Antibody Fv variants against an aldehyde-activating protein

A tyrosine on a helix of the target, an aldehyde-activating protein from Alphaproteobacteria, sits where this antibody's heavy and light chains meet. Every structure and outcome below is computed, and none has been confirmed by experiment.

Target: MKLPLRGGCQCGAIRYEISKQPLTLYCCHCTTCQQQSSSAFGLSMLVERDGFRFTQGAPSAFSIPTDSKSNKLGLFCDKCGTRIANDTEGRPALSLKAGSLDDRARLRPVGHIWVKSAQDWMAFEDDTLIYEGPPDDSYYALMERWTAQELTDKPTS

Starting design: VH: EVQLVQSGAEVKKPGASVKVSCKASGYTFTSHLLHWVRQAPGQGLEWIGYIRIKTGFTTYRRKFQGRVTMTADTSTSTVYMELSSLRSEDTAVYYCARGGGSKPYSFAFGYWGQGTLVTVSS VL: DVQVTQSPSSLSASVGDRVTITCRSSQSVLDFLGNKELSWYLHKPGKAPQLLIYEASNRASGVPDRFSGSGSGTDFTLTISSLQPEDFATYYCQQGLRLTATFGQGTKVEIK

Predicted complex (target, then binder):
């Protein structure tokens, strides 16, 4: 993708910038993501923490229960309700809610996680990457697919 | 039991190419990554890159980008690493390696080939 | 690129000694799920490398319990609690993250 990426909340109070290539883009079908997005799934983009900054405003946060010892925060705009990201303390990447990007029309997720909880009308392409629950390979196949997709979208000389 | 058996030693002139093979057995070939690592005389271990057999995805260390190609033949359970435009600095023992920890995608190399000596000299 | 630096570059020790080798990565070794992607290897000339420790602290199958790994963030340690004759070798740490791997420069453990 062409850097920097920019996005923010619906009302404009919160703005952010991404200065490093995203690691991957996927759909999470877990029931928590369905509730938090009010949708069939959450559209999640893994971005490196040291390549992400808020350029205007600061988000509000709420705690997300986890099985880990680390705090996980849901970041959102308290004026318009837009979800921005999930951020787990101590992790080198955060999960951006990709619908908050300015340029979102051409986003193409490379896989689906927590498909065991997917709404029953969901259809998946035969060659798409599917996990019944959380990725058991630390997201490596999702990252590989994303890297390959980004290379095929670039002009070759 | 997991085995990685490599092709024999090669002697090449500068500017030539070499293609080293690694035949895998004892596991589901397409379920794992295969990595290549080398050691030049008197030097440390140096990772070259990997191939994900199932998809053909490859990535290489930046210094090898443009000179190395990894391919797989699933009918013979064999991975090939081709290194082109050889220089004397490419003289090394080349190993194929597979993850051997608790995860098949692992970068913790628990299984290694026997090594292939590639000598580049005039 | 990720840099991985070992200390010391070499050391001399006797059988029975406690040996400590350190490894520093230029970036965190945590993956997205919080796993520490840091491994340790033993390497002798003419042999393939042998995996000792994976995920910073887990011993690989068949590795004696005198080998232990510890650390977090960017700083990691391999400890050999009582050095044996077969442990004289070169040791490597290795970070594997973001679809790439990087080895440290190695630490040679020599008999005193």
């Amino acid at each position: 993708m062409k850097l920097p990426l920019r996005g923010g909340c619906q009302c404009g109070a919160i703005r952010y910038e991404i200065s490093k290539q995203p690691l991957t883009l996927y759909c999470c079908h877990c029931t928590t993501c369905q509730q938090q997005s009010s949708s069939a799934f959450g559209l999640s983009m893994l971005v490196e923490r040291d390549g992400f900054r808020f350029t205007q405003g600061a988000p509000s946060a709420f705690s997300i229960p986890t099985d880990s010892k680390s705090n996980k925060l849901g970041l959102f705009c308290d004026k318009c309700g837009t979800r921005i990201a999930n951020d787990t303390e101590g992790r080198p990447a955060l999960s951006l809610k990709a619908g908050s990007l300015d340029d979102r029309a051409r986003l193409r997720p490379v896989g689906h996680i927590w498909v065991k909880s997917a709404q029953d009308w969901m259809a998946f392409e035969d060659d798409t990457l599917i996990y019944e629950g959380p990725p058991d390979d630390s997201y490596y196949a999702l990252m590989e697919r994303w890297t390959a997709q980004e290379l095929t979208d670039k002009p070759t000389s | 039991e997991v085995q990685l058996v490599q092709s024999g030693a090669e002697v090449k002139k500068p500017g030539a190419s070499v293609k080293v093979s690694c035949k895998a057995s004892g596991y589901t070939f397409t379920s794992h990554l295969l990595h290549w690592v080398r050691q030049a005389p008197g030097q440390g271990l140096e990772w070259i890159g990997y191939i994900r057999i199932k998809t053909g995805f490859t990535t290489y260390r930046r210094k090898f980008q443009g000179r190395v190609t990894m391919t797989a033949d699933t009918s013979t359970s064999t991975v090939y690493m081709e290194l082109s435009s050889l220089r004397s600095e490419d003289t090394a023992v080349y190993y194929c390696a597979r993850g051997g920890g608790s995860k098949p995608y692992s970068f913790a190399f628990g299984y290694w080939g026997q090594g292939t000596l590639v000598t580049v000299s005039s | 690129d990720v840099q991985v630096t070992q200390s010391p570059s070499s050391l001399s020790a006797s059988v029975g000694d406690r040996v400590t080798i350190t490894c520093r990565s230029s970036q965190s070794v945590l993956d997205f799920l919080g796993n520490k992607e840091l491994s340790w290897y033993l390497h002798k000339p003419g042999k393939a490398p042998q995996l000792l420790i994976y995920e910073a602290s887990n011993r690989a199958s068949g590795v004696p319990d005198r080998f232990s790994g510890s650390g977090s963030g960017t700083d990691f340690t391999l400890t050999i609690s009582s050095l044996q004759p077969e442990d004289f070798a070169t040791y490597y740490c290795q970070q594997g993250l973001r679809l790439t791997a990087t080895f440290g420069q190695g630490t040679k453990v020599e008999i005193k």

Binder residues carry H: or L: for the heavy or light chain, target residues have no prefix, and numbering is sequential along each chain. At the start, that tyrosine, Y140, lies against H:Y105, H:F107 and L:L99. CDR-H2 gathers around E144, while CDR-L1 reaches the loops bearing R91 and S138.

Round 1. Following L:G96->F, the complex shows improved predicted binding. The glycine in CDR-L3 only grazes Y140, whereas phenylalanine rests against it, which plausibly buries more of the ring. H:R52 also gains a salt bridge to D137, although H:Y105 loses contact with D137 and Y140. This becomes the running best.

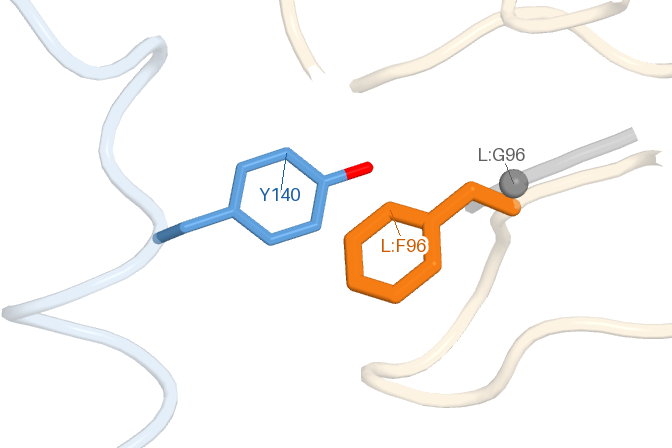
L:G96->F beside Y140, with the old side chain gray, the new one orange and target residues blue. Only one of the repeated predictions is pictured each time, with dashes for its possible hydrogen bonds; a bond that most other predictions lack is treated as absent in the text.

Round 2. Computed against the running best, H:T55->V + L:L30->I comes out negative for binding. Isoleucine keeps the CDR-L1 contact with P92, while valine in CDR-H2 gives up threonine's faint touch on E144. The H:R52 bridge to D137 also goes, which may contribute, but neither replacement can be blamed alone.

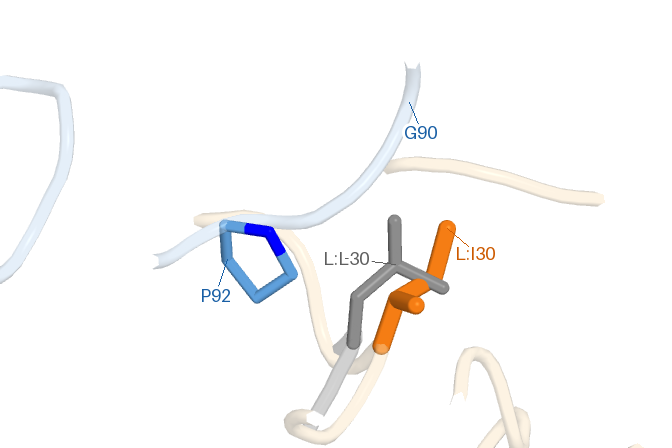
L:L30->I with G90 and P92.

Round 3. H:F107->L + L:E37->D yields a binder modelled as roughly equivalent to the running best, and is not kept. Leucine in CDR-H3 still meets Y140 but no longer reaches D137, and the new CDR-L1 aspartate just brushes Y140. An aliphatic side chain at H:107 seems adequate in this setting.

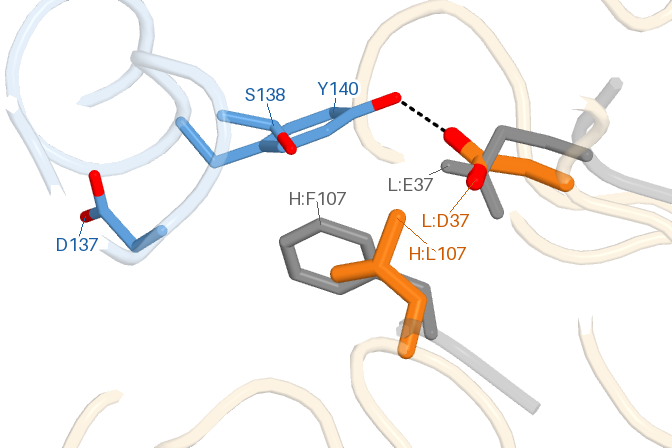
H:F107->L + L:E37->D with D137, S138 and Y140.

Round 4. L:L33->D is expected to make the binder superior to the running best. Leucine lies along R91, S138 and Y139, and aspartate retains only Y139. Backbone hydrogen bonds appear from L:F32 to R91 and from L:F96 to Y140, so the benefit may come from neighbours settling differently. The aspartate is carried forward.

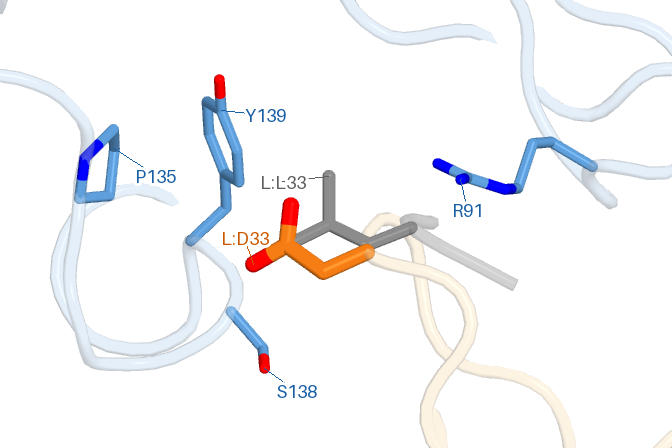
L:L33->D with R91, S138 and Y139.

Round 5. Following H:F57->H + L:L30->W, predicted binding is impaired. Phenylalanine in CDR-H2 spans E144, T147 and A148, but the smaller, more polar histidine reaches only E144. Tryptophan meets P92 just as leucine does. Reduced coverage of the helix is a reasonable explanation, though the pairing leaves it unproven.

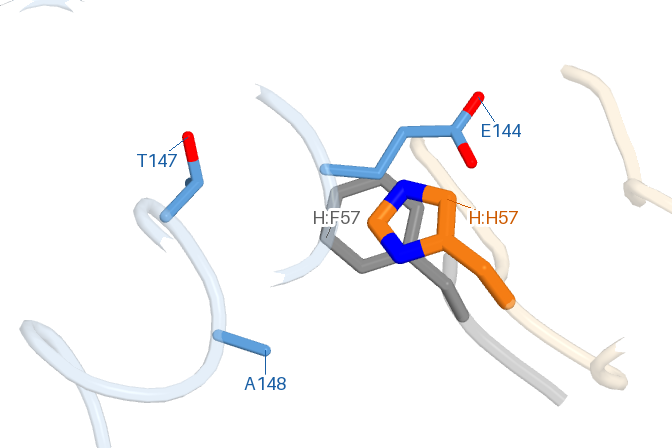
H:F57->H with E144, T147 and A148.

Round 6. The computed effect of L:D31->I on binding is negative. Aspartate hydrogen-bonds to S138, whereas isoleucine touches S138 and Y140 with a side chain unable to form that bond. L:D33 picks up a hydrogen bond to S138, apparently without making up the loss.

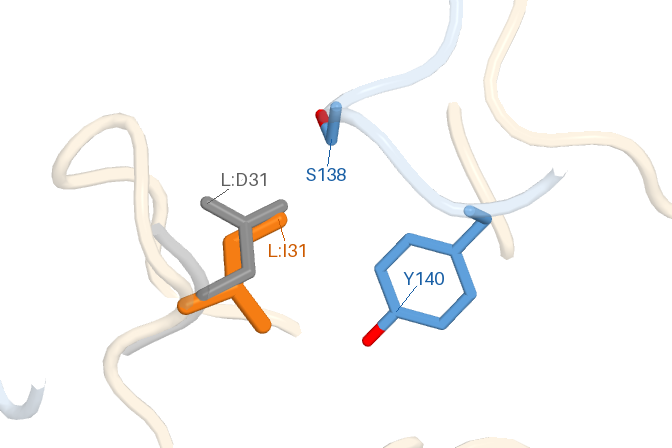
L:D31->I with S138 and Y140.

Round 7. L:G34->Y yields a looser binder in the prediction. Tyrosine leans on R91, which the CDR-L1 glycine hardly reaches, and L:F32 gains contacts too. However, L:D33 leaves Y139 and L:F96 loses its backbone bond to Y140, suggesting that the bulk shifts how the light chain sits.

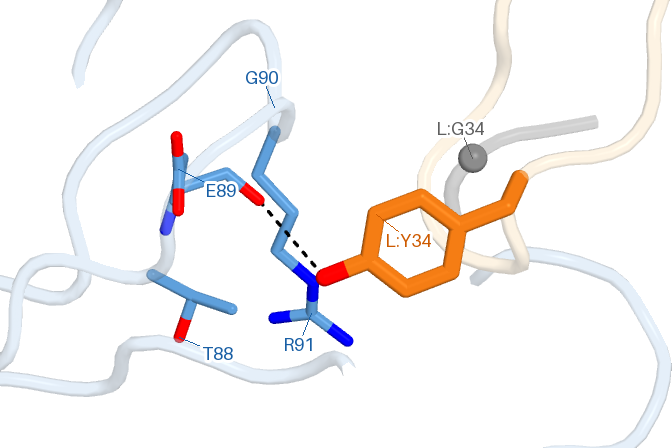
L:G34->Y with T88, E89, G90 and R91.

Round 8. L:D33->M + L:L97->F is predicted to leave the binder on par with the running best. Methionine spreads over R91, S138 and Y139, while phenylalanine in CDR-L3 has no stable target contact, and the L:F96 backbone bond to Y140 disappears. Gains and losses may cancel, and neither replacement is kept.

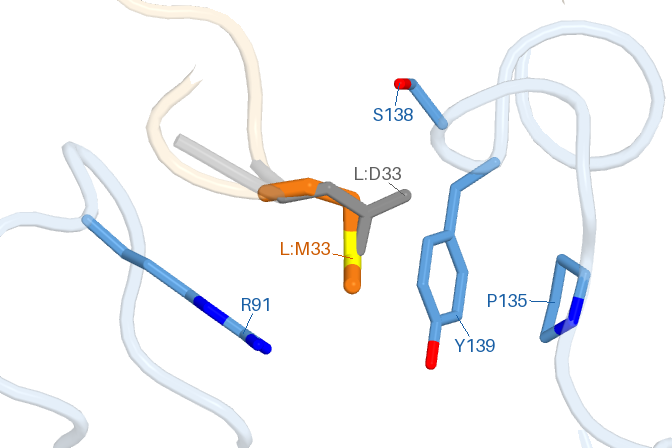
L:D33->M with R91, S138 and Y139.

Round 9. Following L:F96->G + L:L99->G, modelled binding is severely impaired. The complex cannot be placed reliably, so there are no new contacts to read. Both original side chains touch Y140, and L:L99 also covers M143 and E144. Two glycines remove that nonpolar surface and probably loosen CDR-L3.

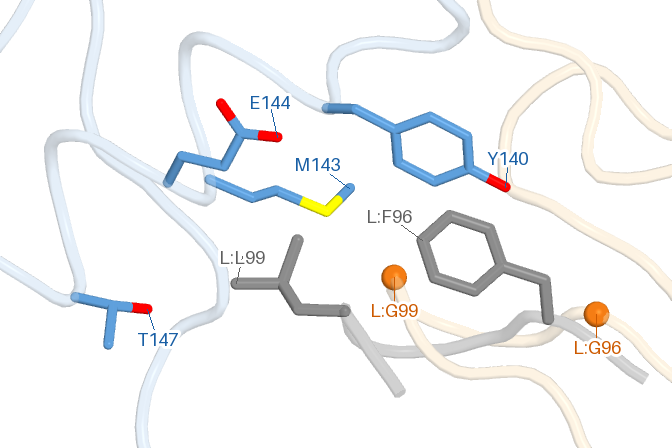
L:F96->G + L:L99->G with Y140, M143, E144 and T147.

Round 10. Computed against the running best, H:F57->H + L:D31->Q is negative for binding. Histidine again loses T147 and A148. Glutamine hydrogen-bonds to Y140 in place of S138, which bonds to L:D33 instead. Both changes resemble earlier setbacks, but their shares cannot be separated.

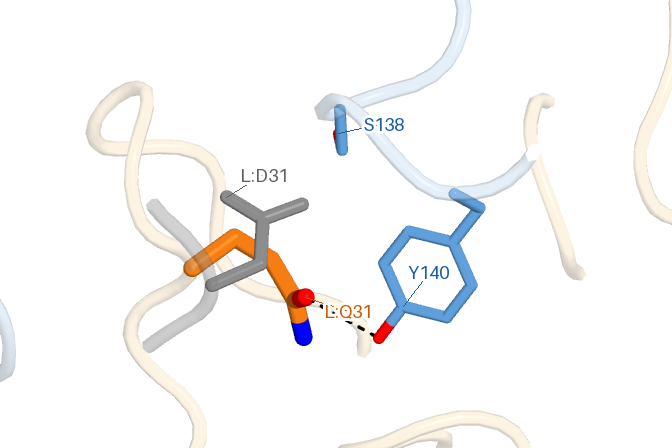
L:D31->Q with S138 and Y140.

Round 11. H:F107->N + L:F32->L yields a binder predicted to be tighter, and both are carried forward. Asparagine leaves D137 and only skims Y140. Leucine keeps Y139 and the backbone bond to R91, but trades L46 and A93 for L23 and M143. A better fit on this hydrophobic patch could explain the gain, though neither replacement is tested alone.

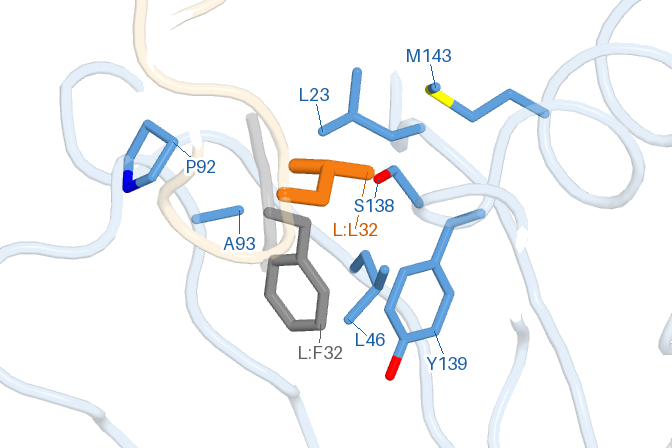
L:F32->L with target residues including L23, L46, A93, Y139 and M143.

Round 12. L:R98->M is expected to make the binder inferior to the running best. Methionine preserves this CDR-L3 position's nonpolar contact with L23 but has no charge to pair with E48. The missing salt bridge is the likely cost, and L:L30 also comes away from P92.

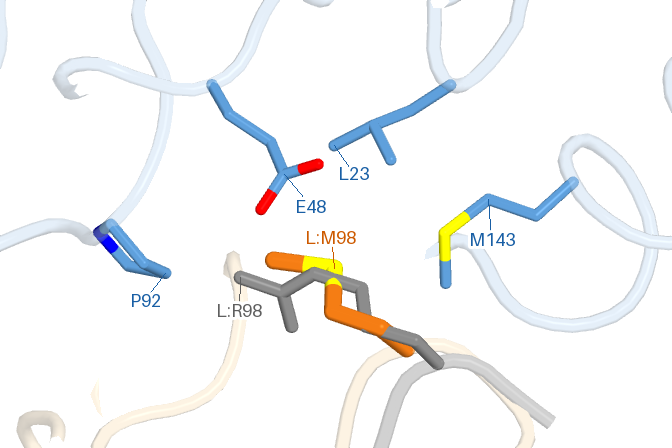
L:R98->M with L23, E48, P92 and M143.

Round 13. Following H:N107->Q + L:F96->L, the complex shows weaker predicted binding. The longer glutamine reaches Y140, but leucine scarcely touches that ring, and its backbone no longer bonds there. H:F57 also slips off T147 and A148, so the cost may extend along the helix.

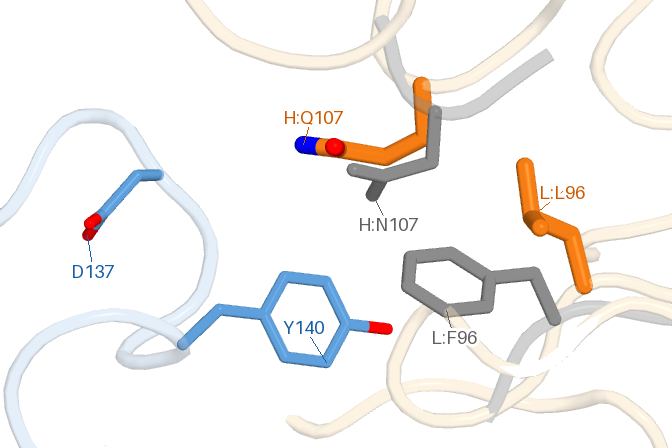
H:N107->Q + L:F96->L with D137 and Y140.

Round 14. The computed outcome of H:N107->F + L:F96->A is positive for binding, giving a new running best. Phenylalanine returns to Y140, while alanine makes no lasting target contact. H:Y105 gains contact with D137, and L:D33 forms a salt bridge with R91. With a ring at H:107, a large residue at L:96 appears dispensable here.

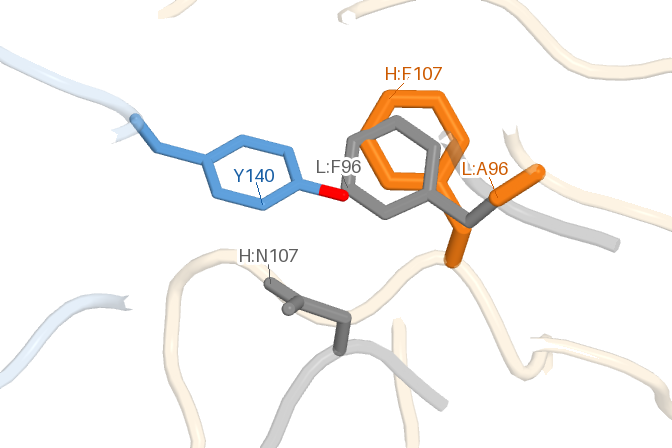
H:N107->F + L:F96->A with Y140.

Round 15. H:F107->Y yields a far looser binder in the prediction. Tyrosine keeps Y140 and adds a hydrogen bond to the D137 backbone, yet H:Y105 loses D137, L:L99 loses M143 and the L:D33 salt bridge to R91 breaks. Accommodating the hydroxyl may disturb both chains, although the contacts do not fully explain so large a drop.

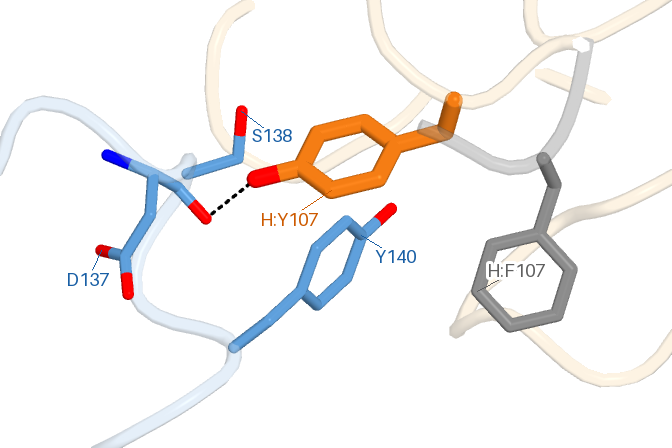
H:F107->Y with D137, S138 and Y140, the old binder overlaid on the new pose.

Round 16. L:R98->K is predicted to make the binder inferior to the running best. Lysine still touches L23 and pairs with E48, so the local contacts offer little explanation. The L:D33 salt bridge to R91 is lost, hinting at an indirect cost.

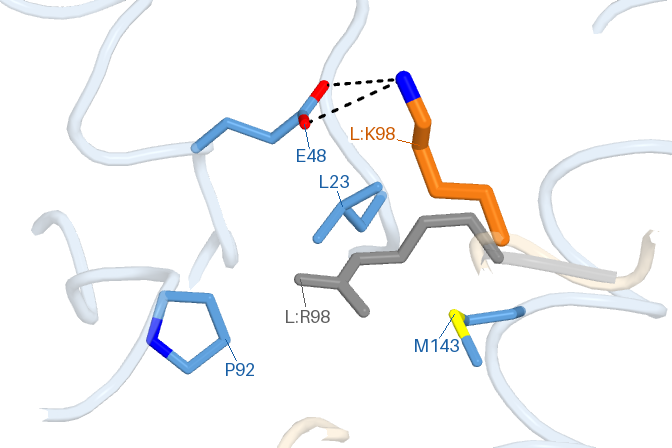
L:R98->K with L23, E48, P92 and M143.

The best design overall comes from round 14 and is predicted to bind far better than the start, with a confidently modelled interface. Its net changes are L:F32->L + L:L33->D + L:G96->A, since H:107 is back to phenylalanine.

Final design: VH: EVQLVQSGAEVKKPGASVKVSCKASGYTFTSHLLHWVRQAPGQGLEWIGYIRIKTGFTTYRRKFQGRVTMTADTSTSTVYMELSSLRSEDTAVYYCARGGGSKPYSFAFGYWGQGTLVTVSS VL: DVQVTQSPSSLSASVGDRVTITCRSSQSVLDLDGNKELSWYLHKPGKAPQLLIYEASNRASGVPDRFSGSGSGTDFTLTISSLQPEDFATYYCQQALRLTATFGQGTKVEIK

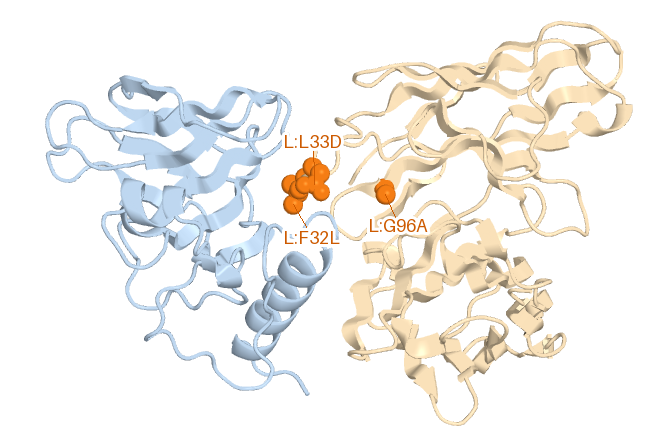
The whole final complex, with the target pale blue, the binder pale orange and side chains that differ from the start as orange spheres.

For this target, the predictions favor hydrophobic cover over the helix, with polar partners around it. H:Y105, H:F107 and L:L99 surround Y140, and H:F57 extends across T147 and A148, while H:Y50 and H:R52 supply a hydrogen bond and a positive charge to E144. At L:96, phenylalanine beats glycine in the starting background, but alanine serves in the best combination.

Elsewhere on the light chain, they favor aspartate at L:31 for S138 and arginine at L:98 for E48 and L23. The best combination also has leucine at L:32 against L23, Y139 and M143, and aspartate at L:33 for R91 and S138, though methionine there holds level in a paired replacement.

The predictions argue most strongly against tyrosine at H:107 and against glycines at L:96 and L:99 together. They also disfavor tyrosine at L:34, isoleucine at L:31, methionine or lysine at L:98, and both combinations containing histidine at H:57.